# Side-chain swaps in a minibinder against a sea star PDZ domain

A tryptophan sits in a loop at one end of the binding site of this target, a PDZ domain-containing protein from sea stars (Asteroidea). Beyond it, the site runs between a strand and a helix.

Target sequence: MEECENDPRTRTLDVTLQGGAPWGFSVKGGSEHRCPLTIARIEPGGKASQSGALQVDDIILSINSVECEAHTEAIQLVKGSPDTLQLIIQRFVGPSVHLSGC

Starting minibinder, 86 residues: GPPPPEFFLAGPYEVDGKSVFLALYDEDDNGIYDKYEVSIDGKDLEVKEHTKDSVIVEYDNTLYLIPVSKEAISKNEIKLIPIKKQ

Predicted complex (target, then binder):
Amino acid sequence: MEECENDPRTRTLDVTLQGGAPWGFSVKGGSEHRCPLTIARIEPGGKASQSGALQVDDIILSINSVECEAHTEAIQLVKGSPDTLQLIIQRFVGPSVHLSGC
Amino acid sequence: GPPPPEFFLAGPYEVDGKSVFLALYDEDDNGIYDKYEVSIDGKDLEVKEHTKDSVIVEYDNTLYLIPVSKEAISKNEIKLIPIKKQ
């Protein structure tokens, strides 16, 4: 508790990957499945991993400044991104941390 | 409920003036892709068959073999290799 002066549950982050495909991550979910689009895996040694800017379970809110919720929409937007891929993601930064034993 | 399907996005790749895009699905989250979708220039194509590390699609009345090995994808070495219909 003492380490969080503002305690937002989520943070919105702007992530840009450079250098073209492959981007090195996988996605799960989407509105077709009644759940958010989320980062499922980050390939070791890939562009997403090397950037350090994406994490598993990040929720994708937009791709290239276009809001998207369906996985088919995300696919179309990534198809259109041959050199640069911009994501807005929502990341859960956690509830309060209980310091047991401290 | 069951986990939602996972998909890996490979592309877009520019190959011979065409935009090639692959979605690779791991429907059981076991680390093995067991379904794939192929698009060329935004057109979704039927996968005719696959070999060990390639897929065969038809685009504009031509059959193409596309390597989809881990190495080809990671090195951005996707190719459209025309093959004969016989």

All structures and binding changes were computed, and none was measured in the laboratory.

In the starting model, the binder's first strand paired with the target strand at V27, while binder F7, L9 and F21 rested against the target helix. Each candidate was made from, and compared with, the best design so far, called the baseline. All swaps were in the binder.

## Candidate 1: F8Y

Binder F8, in the first strand, lay against target G24, F25, S26 and E43. For the F8Y variant, the predicted affinity improved greatly, and the swap was kept.

The tyrosine retained all those contacts except E43, while binder L9 gained target F25 and binder A23 gained target I75. Its hydroxyl showed no hydrogen bond to the target, so the benefit may have come from better seating of the surrounding sheet.

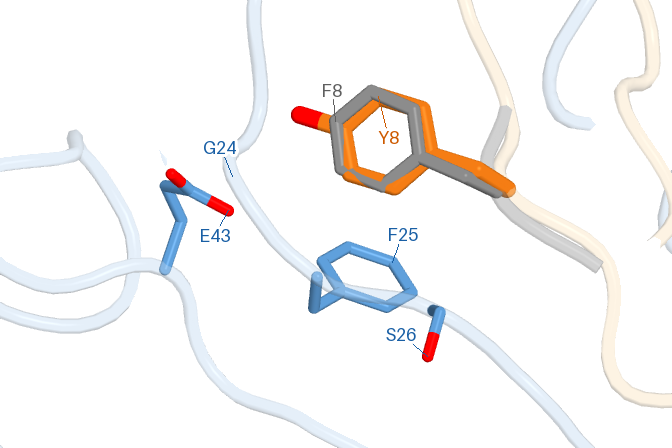
F8Y beside target G24, F25, S26 and E43, with the old side chain gray, the new one orange and target residues blue. Throughout, dashed lines are the polar contacts of just the one model drawn; the text counts only contacts that most of the models share.

## Candidate 2: D28K/K70S

Neither binder D28, in a loop, nor K70, in the helix, had steady contact with the target. When D28K/K70S was applied, binding was predicted to strengthen, and both swaps joined the baseline.

The new residues also made no steady contact, leaving the gain unexplained. Neither swap could be credited alone.

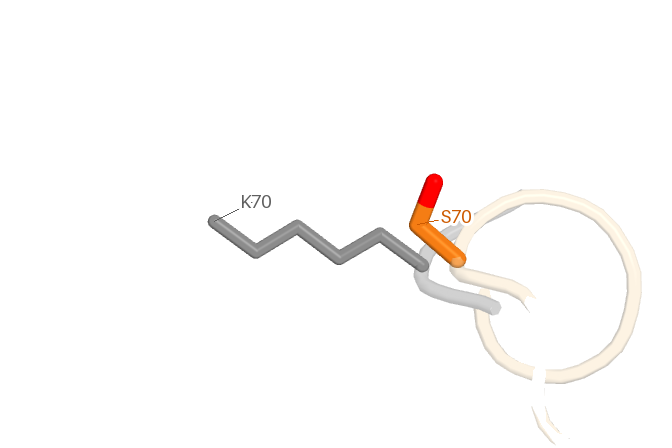
K70S, with no target residue close enough to draw.

## Candidate 3: F21V

Binder F21, in the third strand, covered I75, V78 and K79 of the target helix. With F21V, modelled target engagement fell far below the baseline, so phenylalanine stayed.

Valine reached only K79, and losses elsewhere included the contact of binder L9 with target F25. The short, branched side chain probably could not span the surface that the ring had covered.

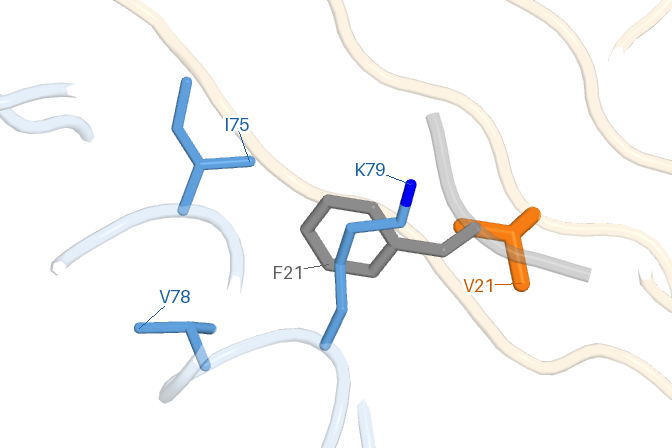
F21V beside target I75, V78 and K79.

## Candidate 4: F7I

Binder F7, in the first strand, shared a backbone hydrogen bond with target V27 and pressed against V27, H71 and I75. For the F7I variant, the computed affinity improved, and this became the baseline.

Isoleucine kept the backbone bond and the contacts with H71 and I75. Packing against V27 disappeared, as did some contacts elsewhere, including binder L9 with target I75. A compact aliphatic group may have fitted more comfortably between strand and helix, even though it touched less.

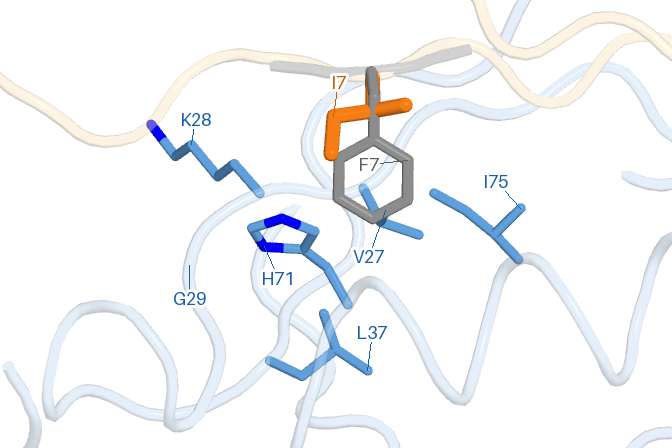
F7I among target V27, K28, G29, L37, H71 and I75.

## Candidate 5: I7Y

Binder I7 now held the backbone bond to target V27 and leaned on H71 and I75. When I7Y was applied, binding was expected to weaken sharply, and isoleucine was retained.

Tyrosine kept those interactions, added packing against target V27 and K28, and hydrogen-bonded to the G29 backbone. However, binder L9 lost target F25 and binder A23 lost target I75. With isoleucine ahead of both aromatics, a plausible reading was that bulk here disturbed the fit of neighboring residues.

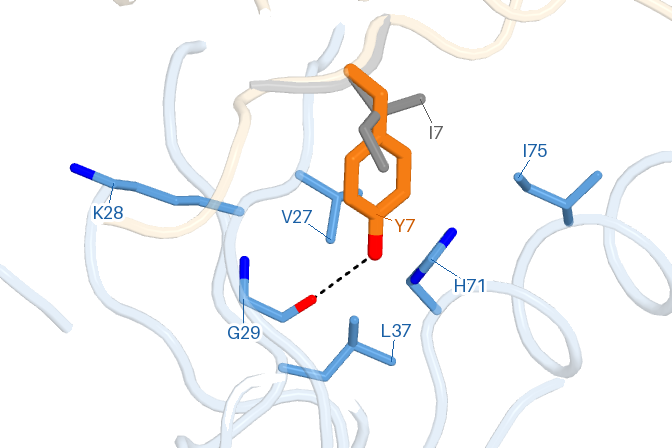
I7Y among target V27, K28, G29, L37, H71 and I75.

## Candidate 6: P12R

Binder P12, in the loop after the first strand, nestled against target K79, S81 and P82. The modelled effect of P12R was a large drop in engagement, and the swap was discarded.

Arginine touched only P82, and binder G11 lost its backbone hydrogen bond to target W23. Proline restricts backbone rotation, so it had probably held the loop in a shape that suited this end of the site.

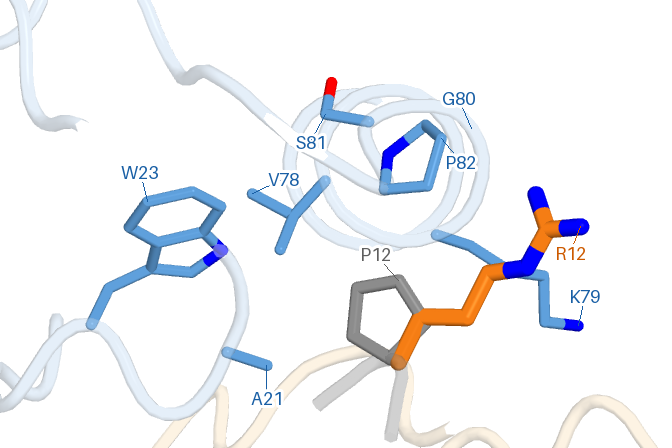
P12R near target W23, K79, S81 and P82.

## Candidate 7: E14K

Binder E14, in the second strand, made no lasting target contact. For the E14K variant, the predicted affinity held steady, and the baseline stood.

Lysine found no partner either, although binder P5 regained target H33. The charge reversal apparently lay too far from the interface to matter.

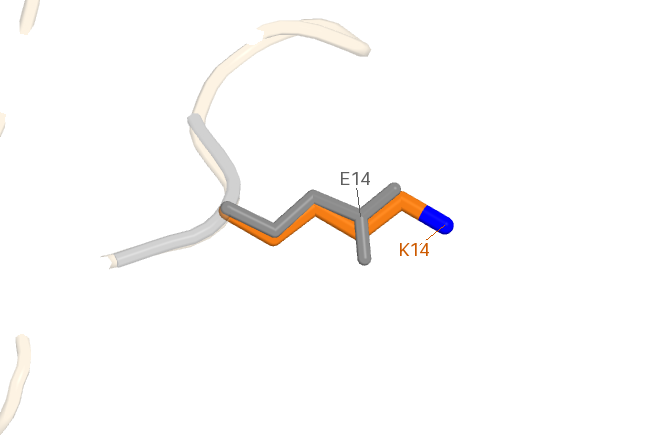
E14K, with no target residue within drawing range.

## Candidate 8: S19T

Binder S19, in the third strand, had no stable contact with the target. When S19T was applied, binding was expected to remain about the same, and the swap was not kept.

Threonine also stayed clear of the target. It generally suits strands, but that preference brought no evident benefit here.

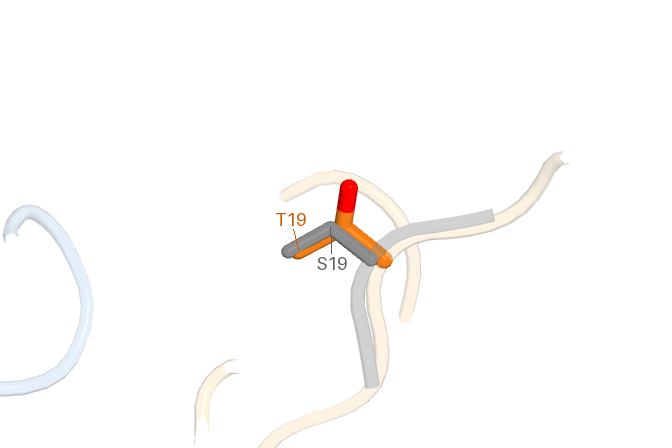
S19T, with no target residue near enough to show.

## Candidate 9: D44W

Binder D44, in a loop, formed a salt bridge with target K79. Computed engagement with D44W was greatly reduced relative to the baseline, so aspartate stayed.

The tryptophan could not be placed reliably, leaving its contacts unknown. The swap necessarily removed the charge pairing, but the added bulk may also have contributed.

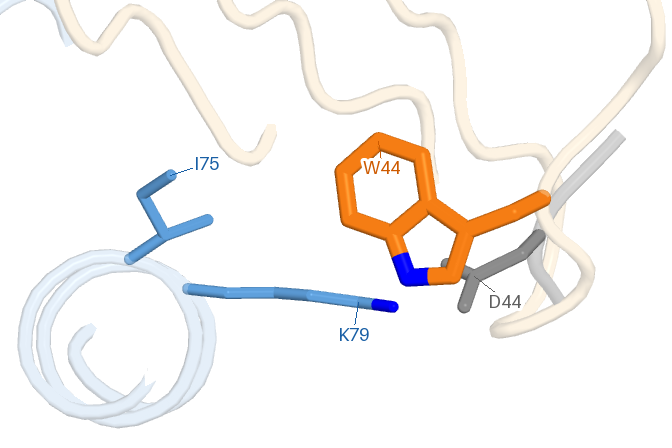
D44W beside target I75 and K79.

## Candidate 10: E37I

Binder E37, in the fourth strand, only grazed target I75. For the E37I variant, the modelled affinity was essentially unchanged, and glutamate remained.

Isoleucine made no steady target contact, so it seemed unable to reach the hydrophobic patch on the helix from here.

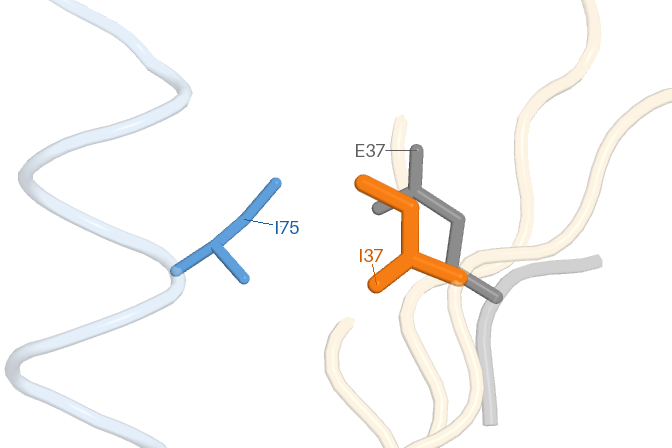
E37I near target I75.

## Candidate 11: S39V

Binder S39, also in the fourth strand, rested against target K79. When S39V was applied, binding was predicted to persist at a similar strength, and the baseline was retained.

Valine touched K79 as well, while binder P4 and P5 gained target K28 and H33, respectively. A small side chain appeared sufficient, with or without a hydroxyl.

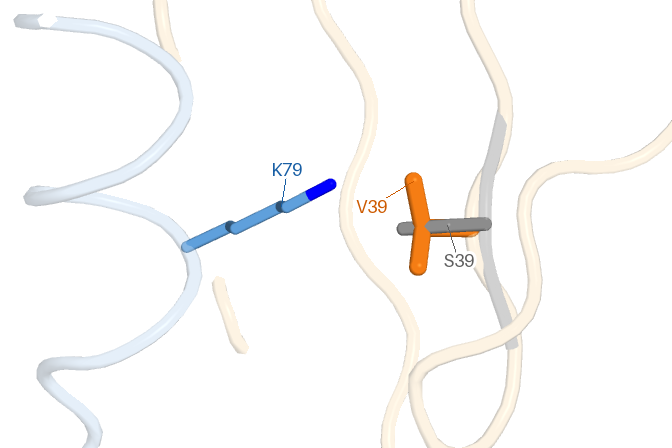
S39V beside target K79.

## Candidate 12: E6F

Binder E6, in the first strand, lay against target S26 and A40, with a hydrogen bond to S26 and a salt bridge to R41. E6F left modelled engagement comparable to the baseline and was not adopted.

The ring settled against target K28, A40 and R41. Binder Y33 lost its hydrogen bond to R41, but binder D26 and D29 formed salt bridges with that arginine, perhaps compensating for the missing glutamate.

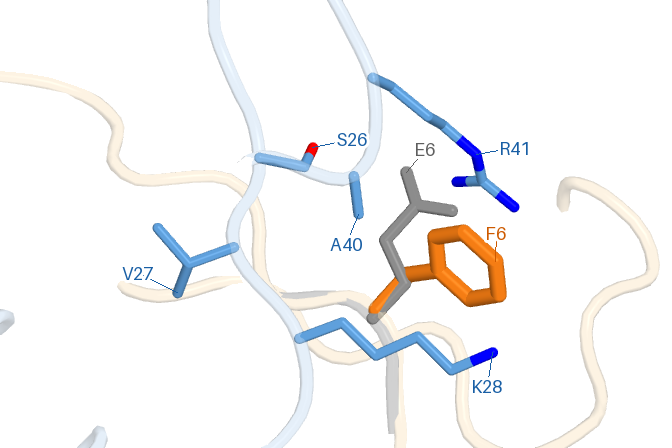
E6F among target S26, V27, K28, A40 and R41.

## Candidate 13: P4Y

Binder P4, in the N-terminal loop, touched target G29 and H33. For the P4Y variant, the computed affinity stayed about level, and proline was kept.

Tyrosine preserved those contacts and added target K28 and C35. Extra surface at this edge of the interface seemed to be worth little.

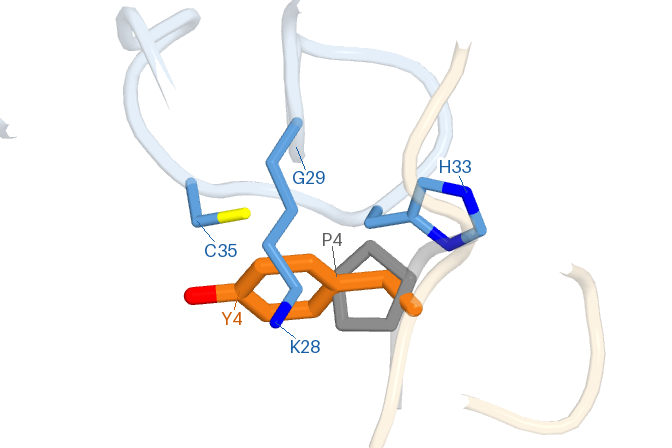
P4Y beside target K28, G29, H33 and C35.

## Candidate 14: F21Y

Binder F21 still lay across target I75, V78 and K79. When F21Y was applied, binding was expected to weaken greatly, and the swap was dropped.

Tyrosine touched the same residues, and binder L9 gained a backbone hydrogen bond with target F25. However, binder G11 lost its bond to target W23, and binder Y13 left target A21. Accommodating a hydroxyl in this largely nonpolar region may have shifted the binder against the target loop.

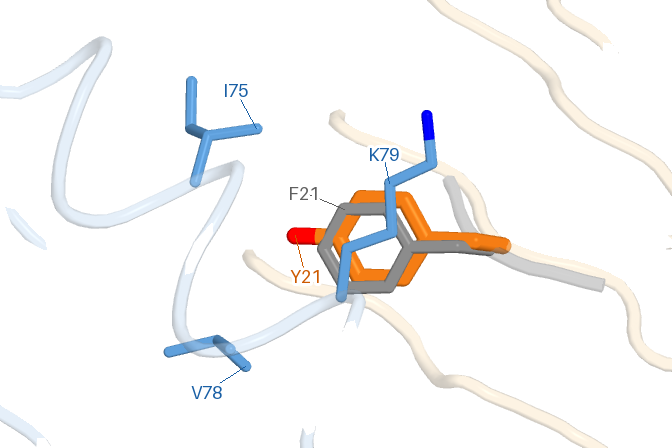
F21Y beside target I75, V78 and K79.

## Candidate 15: E6Q

Binder E6 was bonded to target S26 and R41 and also touched A40. Predicted engagement with E6Q was comparable to the baseline, which stayed in place.

Glutamine still lay against S26 and A40, but lost the hydrogen bond to S26 and exchanged the R41 salt bridge for a hydrogen bond. A negative charge here thus appeared dispensable.

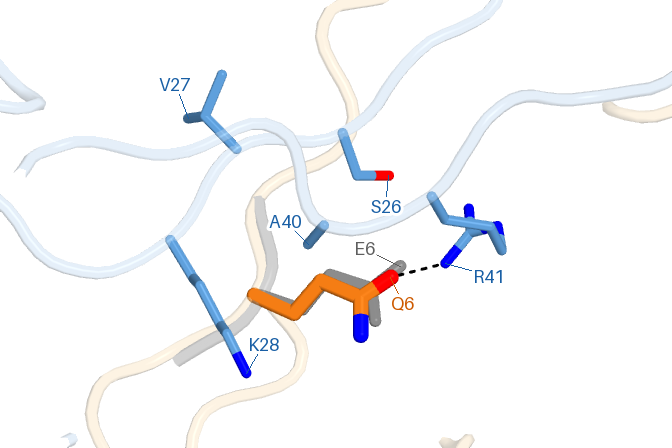
E6Q among target S26, V27, K28, A40 and R41.

## Candidate 16: L9A/Y13W

Binder L9, in the first strand, contacted target F25 and V78, while binder Y13, in the second, touched target A21. For the L9A/Y13W variant, the predicted affinity declined steeply, and neither swap was kept.

Alanine only brushed target F25, I75 and V78, the tryptophan lay against target P22, and binder G11 lost its bond to target W23. Removing leucine's hydrophobic bulk was a plausible cause, but its effect could not be separated from that of the larger ring at position 13.

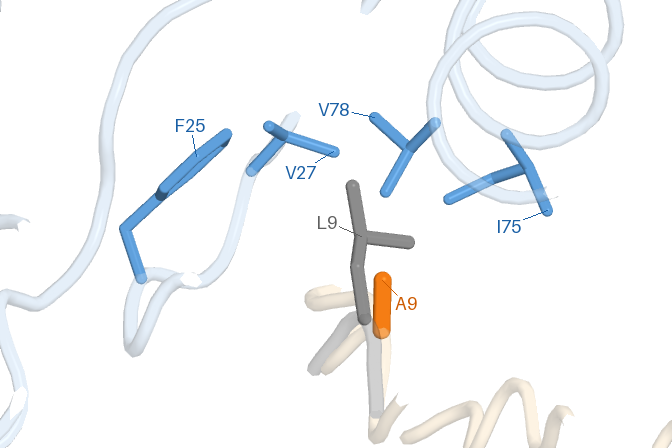
L9A among target F25, V27, I75 and V78.

## Candidate 17: E6D

Binder E6 reached target S26, A40 and R41. When E6D was applied, modelled binding persisted almost unchanged, and glutamate stayed.

The shorter aspartate lost A40 but preserved the S26 hydrogen bond and the R41 salt bridge. Alongside phenylalanine and glutamine, it suggested a position tolerant of both size and charge.

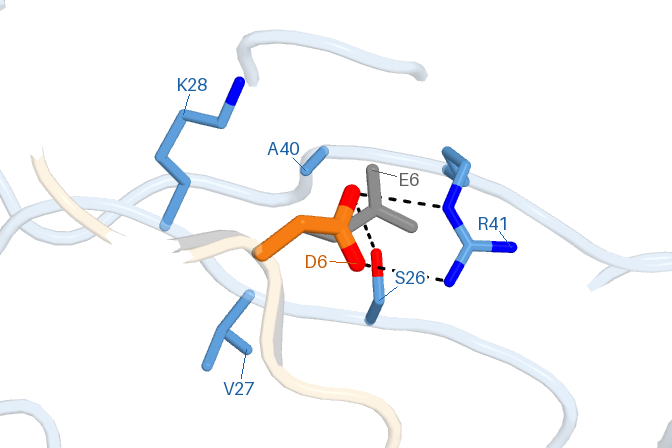
E6D among target S26, V27, K28, A40 and R41.

## Candidate 18: G11M

Binder G11, in the loop beside P12, made a backbone hydrogen bond to target W23. The computed effect of G11M was a large reduction in engagement, so glycine was retained.

Methionine merely skimmed target P22 and G24, and the bond disappeared. Binder P12 also lost target K79 and S81, and binder Y13 lost target A21. Having no side chain, glycine probably allowed a close approach or backbone turn that methionine could not match.

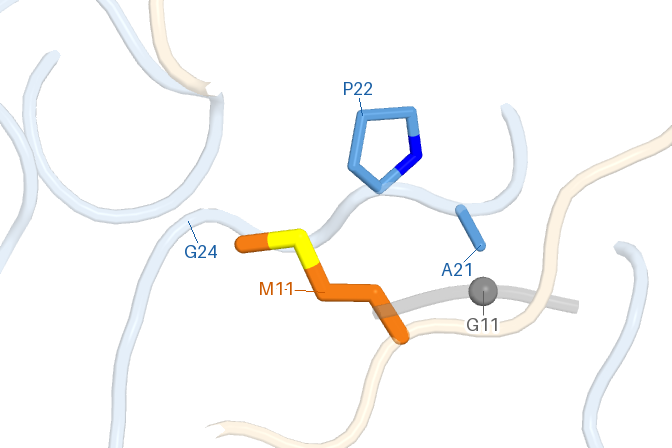
G11M beside target A21, P22 and G24.

## Candidate 19: E37A

Binder E37 made only glancing contact with target I75. For the E37A variant, the predicted affinity held steady, and the baseline stood.

Alanine, like isoleucine before it, had no lasting target contact, suggesting that this position contributed little.

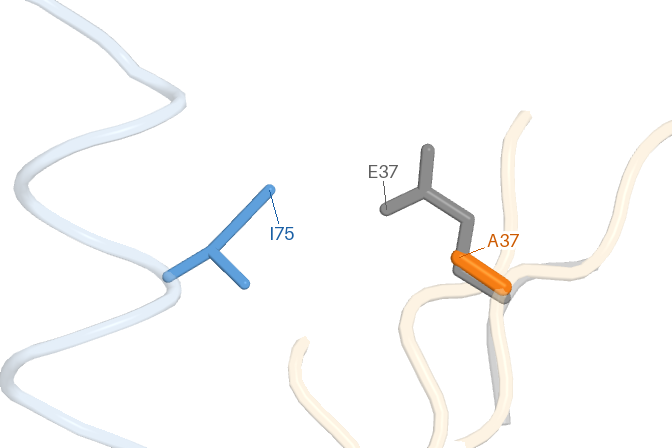
E37A near target I75.

## The final design and what the target favored

The best design was candidate 4, carrying F7I/F8Y/D28K/K70S. It was predicted to bind far better than the start, and its interface was modelled with confidence.

Final sequence: GPPPPEIYLAGPYEVDGKSVFLALYDEKDNGIYDKYEVSIDGKDLEVKEHTKDSVIVEYDNTLYLIPVSSEAISKNEIKLIPIKKQ

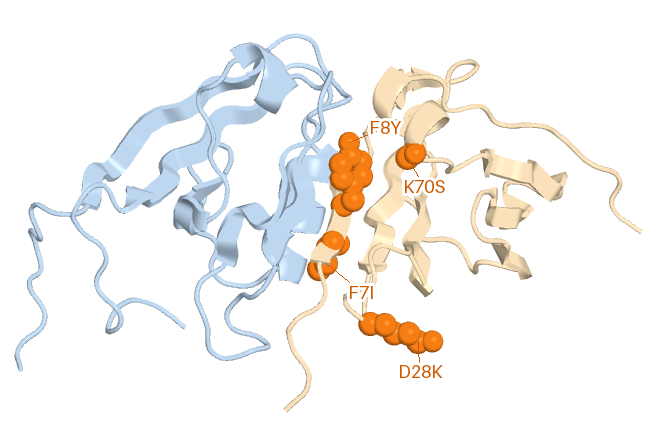
The final complex, with the target pale blue, the binder pale orange and the side chains changed by F7I/F8Y/D28K/K70S as orange spheres.

The predictions favored a binder strand paired with target V27 and supported by well-fitted hydrophobic side chains. At binder position 7, facing target H71 and I75, isoleucine did better than either aromatic tried. Position 8 preferred tyrosine to phenylalanine along target G24, F25 and S26. Position 21 favored phenylalanine across the target helix, where both a smaller side chain and an added hydroxyl were costly. Leucine at position 9 probably belonged to this core, although it was changed only together with Y13.

Around the core, the models favored binder G11 and P12 against target W23 and the K79 to P82 stretch, and binder D44 opposite target K79. Binder positions 4, 6, 14, 19, 37 and 39 tolerated the swaps tried without gaining from them. Extra contacts alone were a poor guide. The predictions favored keeping the glycine-proline loop intact and avoiding tyrosine at position 7, valine or tyrosine at 21, tryptophan at 44, and the L9A/Y13W pair.